# Reading the interface between a minibinder and an SMI1/KNR4 protein

The starting design is a helical minibinder of 76 residues that rests mainly its second and third helices against an SMI1/KNR4 family protein from Gammaproteobacteria. All structures and binding outcomes here are computed, not measured.

Target sequence: MSWIDQVTFDNKEEPLTEAELEHAKGFLAKPLTENEIEALEDLCRVTGEIDFRSWELPDYILPNEYIDLLKYSRSGLLRKGEREFGFFGIEEIRDYYLRYMFPEYQPGAIPIGFNGGGVFYAYDLRNIELGAPIIAVSSGALDWEDSIVLGRTLEEVFSKKTNIEDEM

Starting design: MRRKLTPEDLVDILVNKYGISRSYAERAIFMLFLDVDELSEEAVEQLKRHLRFTKNEKKRRAIKALIRVVEEYLEQ

Predicted complex (target, then binder):
């Protein structure tokens, strides 16, 4: 990953191992756990018309570039100028995917990090044969309509140094 | 005297007083309480950020109404 040399990498942690990556296969498609169901029931007291038990949880596969990033550090904070990306590890991705109800509000978007101001970086996995672009969307406005495309790869995203909020 | 408002109270206010559809009211309030634990000046700040990044008019109306509700609550 040559582009990583062009960013400031804070909070570097130990890489995910091959065993951990193998164990994590299908992590977005796994059935909801008892704890996840309990958390969603609490959240759905406010959103009473959402039937999260009916969610289809497709077996989305993270792009290889993200797997390579996790083999470098299981999570961390990337910065280039005003562009910040606090990227998620596997368990955080699933946690944010469910808690922010991506299956309901923005199907096909897989959150992979925050900008430090409540804006998600996410992969658009709706048409994987055409690519897996990275988008930005506010955590309070999950919707394809309210999303912008940042780039087709992490390298392209970090070819710029502007604050992603200025592009939204 | 300021009374504690539950998320359900807030939904009812948005629906009944501001004519916001229940689904949009629930969504706005759900997203707020992912960011904050109580109604406060921080809650107003977070709602203003959400509004800044929202283009859908029905969502914007819900967020604006919620800002007014929280501001009125804080003034009591």
């Amino acid at each position: 990953m040559s582009w990583i040399d062009q960013v400031t990498f804070d909070n570097k942690e130990e890489p995910l191992t091959e065993a951990e990556l193998e164990h994590a296969k299908g992590f977005l498609a796994k059935p909801l756990t008892e704890n996840e169901i309990e958390a969603l029931e609490d959240l759905c007291r406010v959103t009473g018309e959402i039937d999260f038990r009916s969610w289809e949880l497709p077996d989305y596969i993270l792009p290889n570039e993200y797997i390579d990033l996790l083999k470098y550090s299981r999570s961390g904070l990337l910065r280039k100028g005003e562009r910040e990306f606090g990227f998620f590890g596997i368990e955080e991705i699933r946690d944010y995917y469910l808690r922010y109800m991506f299956p309901e509000y923005q199907p096909g978007a897989i959150p992979i990090g925050f900008n430090g101001g409540g804006v998600f970086y996410a992969y658009d996995l709706r048409n994987i044969e055409l690519g897996a672009p990275i988008i930005a969307v506010s955590s309070g406005a999950l919707d394809w309509e309210d999303s912008i495309v940042l780039g087709r790869t992490l390298e392209e995203v970090f070819s710029k140094k502007t604050n992603i909020e200025d592009e939204m | 005297m300021r009374r504690k408002l539950t998320p359900e109270d807030l939904v009812d206010i948005l629906v009944n007083k501001y004519g916001i559809s229940r689904s949009y009211a629930e969504r706005a309030i759900f997203m707020l309480f992912l960011d904050v634990d109580e109604l406060s000046e921080e809650a107003v700040e977070q709602l203003k950020r959400h509004l800044r990044f929202t283009k859908n008019e029905k969502k914007r109306r819900a967020i604006k109404a919620l800002i007014r509700v929280v501001e009125e609550y804080l003034e009591q």

Along binder helix 2, E26 lies against target V46 and T47, while F30, M31 and L34 cover a largely nonpolar patch that includes target L43, Y100, M101, Y105 and L142. Binder R27 leans on target Y105 and hydrogen-bonds to the backbone of target L142.

From binder helix 3, R49 forms a salt bridge with target E165, H50 touches target G140, and F53 meets target S138, E165 and M168. Just beyond, binder K55, N56 and K59 engage an acidic target loop carrying D143, E145 and D146.

Each round applies mutations chosen by a script to the template, meaning the best binder so far.

## Helix 2 and its flanks

In which direction does D35E push predicted binding? Steeply upward. On binder helix 2, D35 only grazes target Y100 and S139, whereas E35 forms a hydrogen bond to S139. Glutamate has the same charge as aspartate with an extra methylene, so the gain probably comes from reach. D35E enters the template.

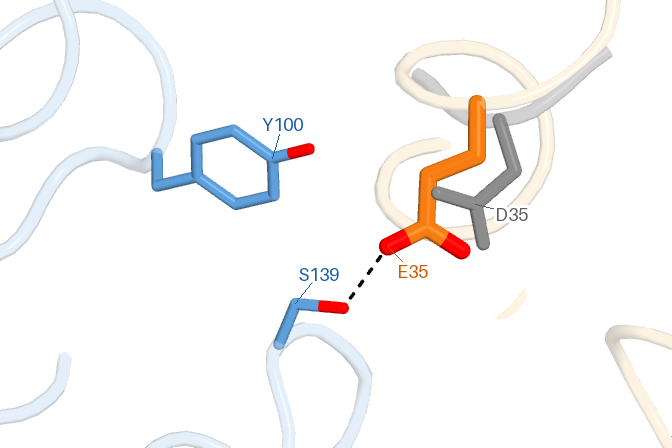
D35E beside target Y100 and S139, with the old side chain in gray, the new one in orange and target residues in blue. Only one of the repeated predictions is pictured each time, with dashes for its possible hydrogen bonds; only those that persist from model to model count as bonds in the text.

Assume E8D+F53I is introduced. Is binding predicted to drop? Yes, sharply. On binder helix 1, E8 forms a salt bridge with target R45, which the shorter D8 hardly reaches. On helix 3, I53 still meets target S138 and M168 but loses the aromatic ring's contact with target E165.

Binder H50 gains contacts, including a hydrogen bond to target S138, but binder F30 leaves target Y105 and binder K59 loses its salt bridge to target D146. Either mutation could be responsible for the drop, and neither is kept.

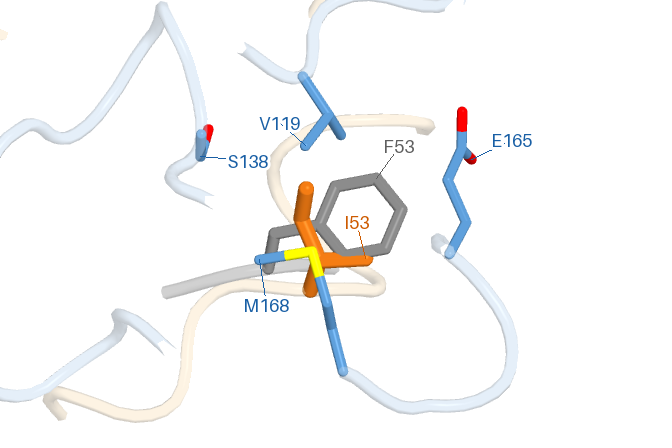
F53I among target V119, S138, E165 and M168.

Does E26R+M31V strengthen or weaken the modelled complex? Neither, to any clear degree. Binder R26 keeps the glutamate's contacts with target V46 and T47, extends to G48 and hydrogen-bonds to the V46 backbone. Further along helix 2, the short V31 retains target G140 but gives up Y105 and L142. Gains and losses may be cancelling, and the template stands.

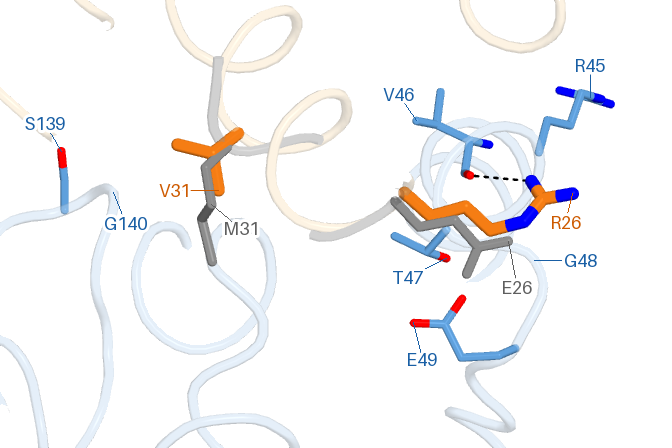
E26R+M31V with the target stretch from R45 to E49, plus target S139 and G140.

Which way does E26D+K55M move predicted binding? Far downward. In the template, binder E26 rests on target V46 and T47, and the backbone of binder loop residue K55 hydrogen-bonds to target D146. The mutant cannot be placed reliably on the target, so there are no new contacts to explain the loss or to assign it to one mutation. The pair is discarded.

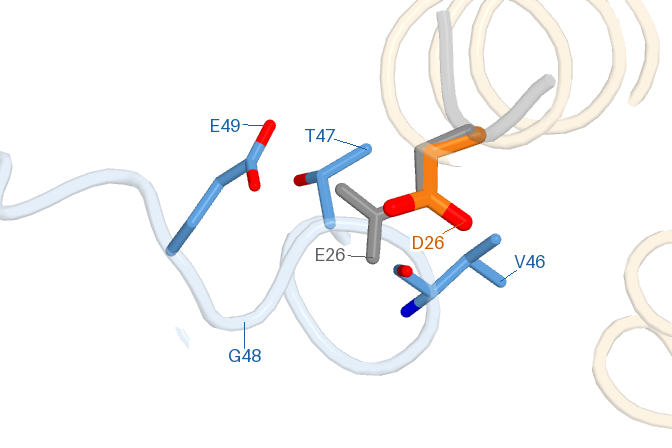
E26D near target V46, T47, G48 and E49.

## The rim and the middle of the interface

Suppose S21E is made. Is binding expected to fall? No, it is expected to rise. This binder loop position has no lasting contact with the target as either serine or glutamate, so the contacts leave the gain unexplained. An effect on the binder's own loop or charge distribution is possible. S21E joins D35E in the template.

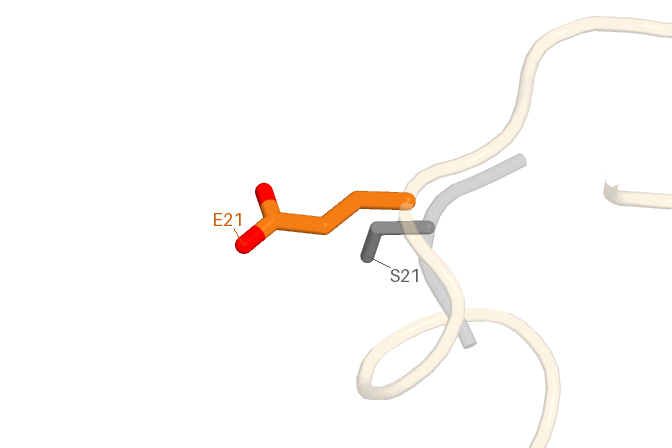
S21E on the binder, with no target residue near enough to be drawn.

Does H50F tighten or loosen the predicted complex? It leaves it about the same. Either ring on binder helix 3 lies against target G140, where the lack of a side chain plausibly lets a flat group approach the backbone. Binder E35 gains a hydrogen bond to target Y100, and binder R52 a salt bridge to target D166, without evident benefit. The template keeps H50.

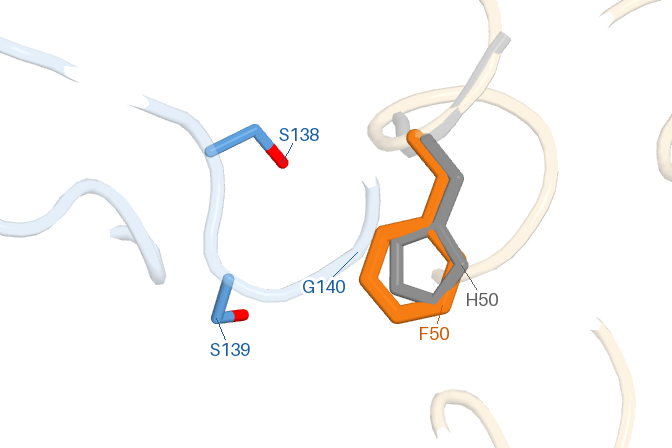
H50F next to target S138, S139 and G140.

In which direction does E26D+R27M send computed binding? A long way down. Binder E26 starts out against target V46 and T47, and R27 against target Y105 and the L142 backbone, but the mutant has no dependable bound arrangement. Methionine's side chain cannot donate arginine's hydrogen bond, which may matter. E26D is also suspect, having appeared in both pairs that behave this way, though neither isolates it. The template is unchanged.

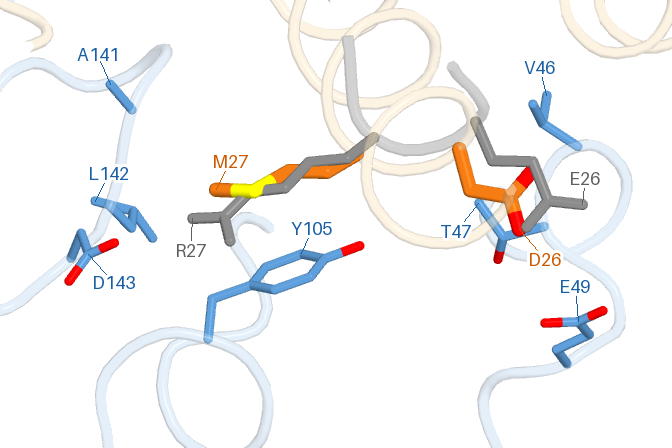
E26D+R27M with target residues including V46, T47, Y105 and L142.

Assume E26V is introduced alone. Is binding predicted to drop? Yes, it is. Binder V26 still touches target T47 but loses the glutamate's contact with target V46, and binder I29 slips off V46 too. A short, branched side chain seems to cover this target loop less well than a long one. E26 stays.

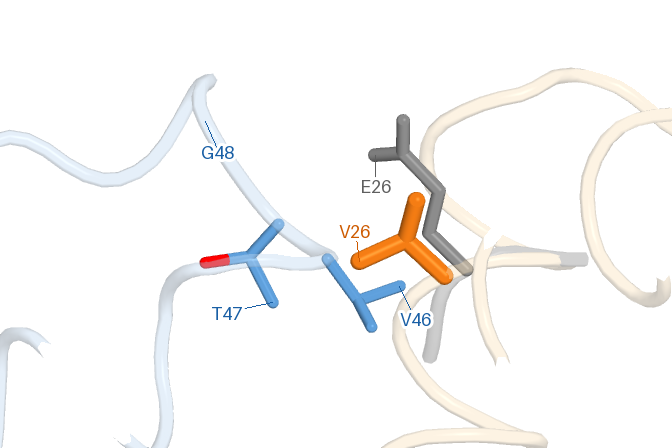
E26V facing target V46, T47 and G48.

## The nonpolar patch and the acidic surfaces

Does F30I+K59Y strengthen or weaken the modelled complex? It strengthens it. Binder F30 touches target L43, T47, M101 and Y105, while the smaller I30 settles against V46 and M101. On binder helix 4, position 59 trades salt bridges with target D143 and D146 for a hydrogen bond to the target G140 backbone and packing against A141.

The surroundings shift too. Binder E26 gains a hydrogen bond to target T47, binder L34 reaches target R99, and binder E8 replaces P7 and I29 against target V46. Binder N56 loses its bond to target E145. Exposed salt bridges compete with water, so a well-seated tyrosine could be worth more, but the credit cannot be divided. Both mutations are carried forward.

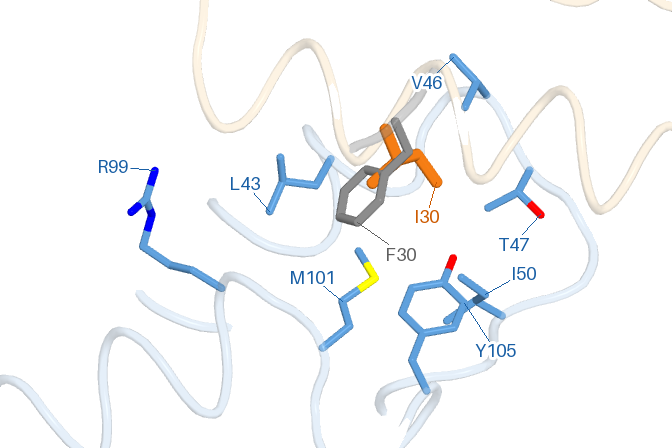
F30I surrounded by target L43, V46, T47, I50, R99, M101 and Y105.

Where does R27I take predicted binding? Sharply downward. Binder I27 preserves the arginine's contact with target Y105 but loses the hydrogen bond to the backbone of target L142. Since this mutation comes alone, it suggests that nonpolar contact is insufficient here and that a long side chain ending in a donor matters. R27I is dropped.

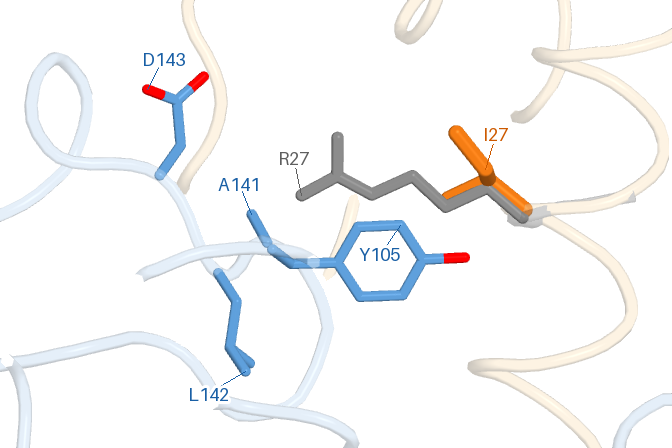
R27I alongside target Y105, A141, L142 and D143.

Suppose the binder receives R52S. Is binding expected to decline? Yes, it is predicted to weaken. In this template, R52 on binder helix 3 forms a salt bridge with target E165. Serine, short and uncharged, makes no stable contact with the target, so the missing charge pair is the likely cost. The template retains R52.

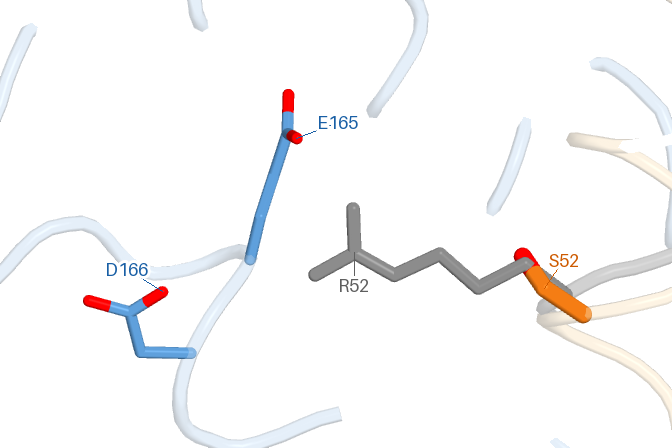
R52S opposite target E165 and D166.

Is the modelled complex stronger or weaker with E26V+M31L? It is about level. Binder V26 touches target T47 but loses both the hydrogen bond to it and the contact with target V46. Binder position 31 moves from target Y100 and Y105 to G140, and binder R22 gains a salt bridge with target E49. As E26V alone was unfavorable earlier, M31L may be compensating, although the template has changed in between. The pair is not adopted.

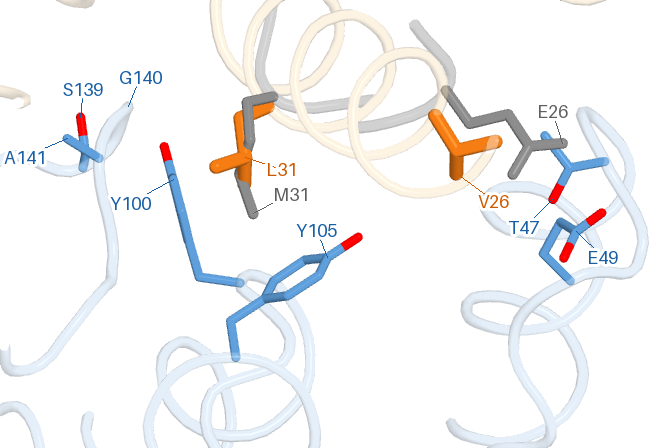
E26V+M31L with target residues including T47, E49, Y100, Y105 and G140.

In which direction does R27K+M31L push predicted binding? Upward. Like arginine, binder K27 lies on target Y105 and donates a hydrogen bond to the L142 backbone. Binder L31 spans target Y105, G140 and L142, where methionine touched Y100 and Y105.

Lysine keeps the donor that isoleucine lacked, and leucine makes broader contact than it did alongside E26V, so its fit seems to depend on its neighbors. The gain belongs to the pair, and both mutations enter the template.

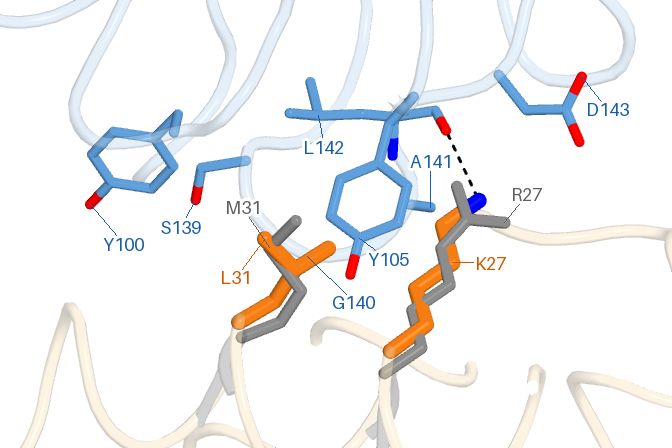
R27K+M31L near target Y100, Y105 and the stretch from S139 to D143.

## Along the target's loops

Assume E8N is introduced. Is binding predicted to drop? No, it should stay roughly level. Binder E8 rests against target R45 and V46, and N8 keeps only V46. Neither the negative charge nor the R45 contact appears essential in this template. With nothing gained, E8 remains.

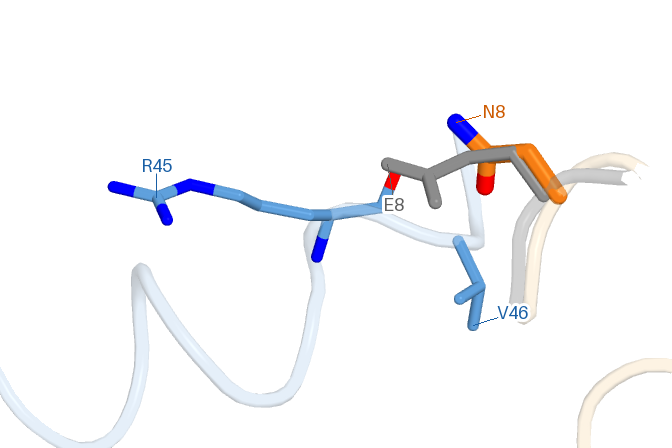
E8N beside target R45 and V46.

Does I29Y+L31H strengthen or weaken the computed complex? It weakens it greatly. Binder Y29 sits against target V46, which I29 only brushes, and H31 touches the same target Y105, G140 and L142 as leucine. Meanwhile, binder E8 loses target R45, and binder I30 loses target V46.

Histidine may bury polar atoms in a nonpolar site, or the bulky tyrosine may displace its neighbors; this round cannot distinguish the two. Touching the same residues evidently need not mean fitting as well. Neither mutation is kept.

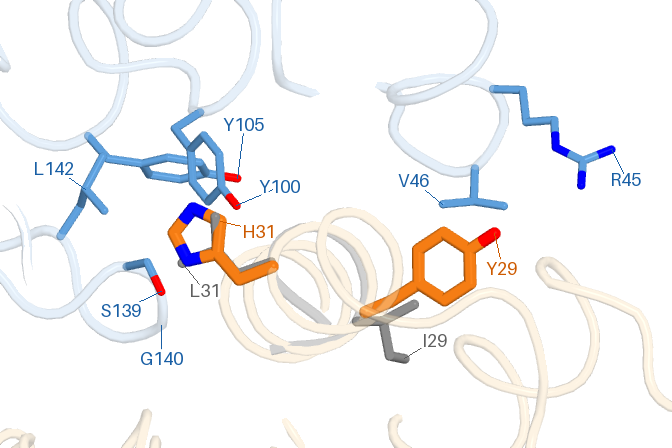
I29Y+L31H with target residues including R45, V46, Y105, G140 and L142.

Which way does Y59E shift predicted binding? Steeply down. Binder Y59 hydrogen-bonds to the target G140 backbone and lies against A141. Glutamate gives up these contacts and brings a negative charge close to target D143 and D146. Binder E8 also parts from target R45 and V46, and binder L31 from target Y105. Repulsion probably compounds the lost packing, and Y59 stays.

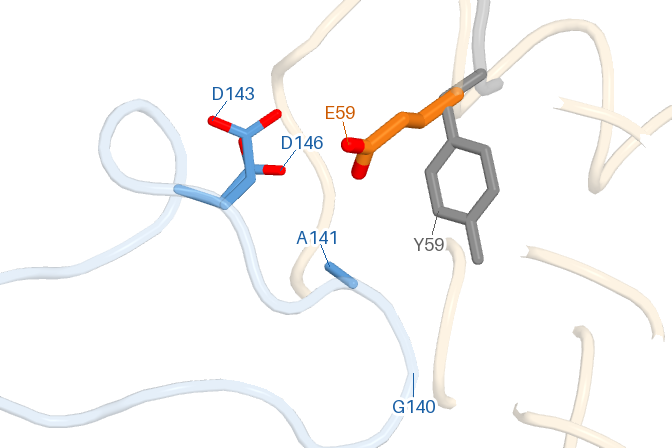
Y59E near target G140, A141, D143 and D146.

## The interface as a whole

The best design is the template produced by R27K+M31L. It carries S21E+R27K+F30I+M31L+D35E+K59Y and is predicted to bind far better than the starting design, with a confidently modelled interface.

Final design: MRRKLTPEDLVDILVNKYGIERSYAEKAIILLFLEVDELSEEAVEQLKRHLRFTKNEKYRRAIKALIRVVEEYLEQ

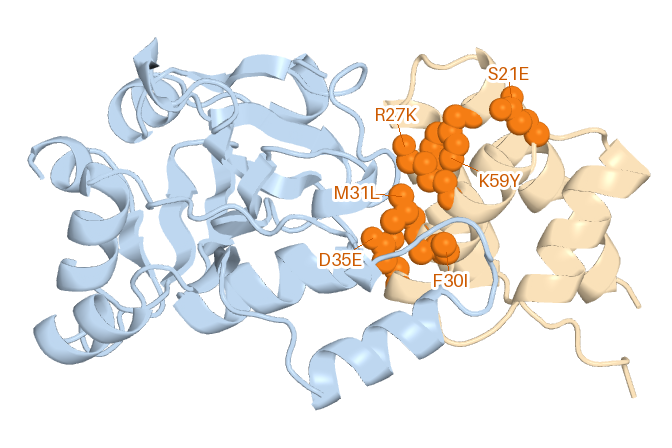
The whole final complex, with the target in pale blue, the binder in pale orange and side chains that differ from the start as orange spheres.

The predictions favor a binder whose helix 2 combines nonpolar packing with well-placed hydrogen bonds. Binder I30, L31 and L34 supply aliphatic side chains for the patch around target V46, Y100, M101 and Y105. Binder position 27 does best with a long donor, lysine or arginine, for the target L142 backbone, and position 35 with a glutamate that reaches target S139. A long side chain at binder position 26 is the safer choice against target T47.

Beyond that helix, the predictions favor arginine at binder position 52 opposite target E165, with binder R49 and F53 retained nearby and either histidine or phenylalanine at position 50. Tyrosine at binder position 59 is favored in company with I30, and glutamate at position 21 helps for reasons the contacts do not reveal.

On the binder, they argue against removing the donor at 27, trimming 52 to serine, or placing an acid at 59 beside the target's acidic loop. Aspartate at 26, histidine at 31 and isoleucine at 53 also deserve caution, though each appears only in unfavorable pairs, where its partner may share or bear the blame.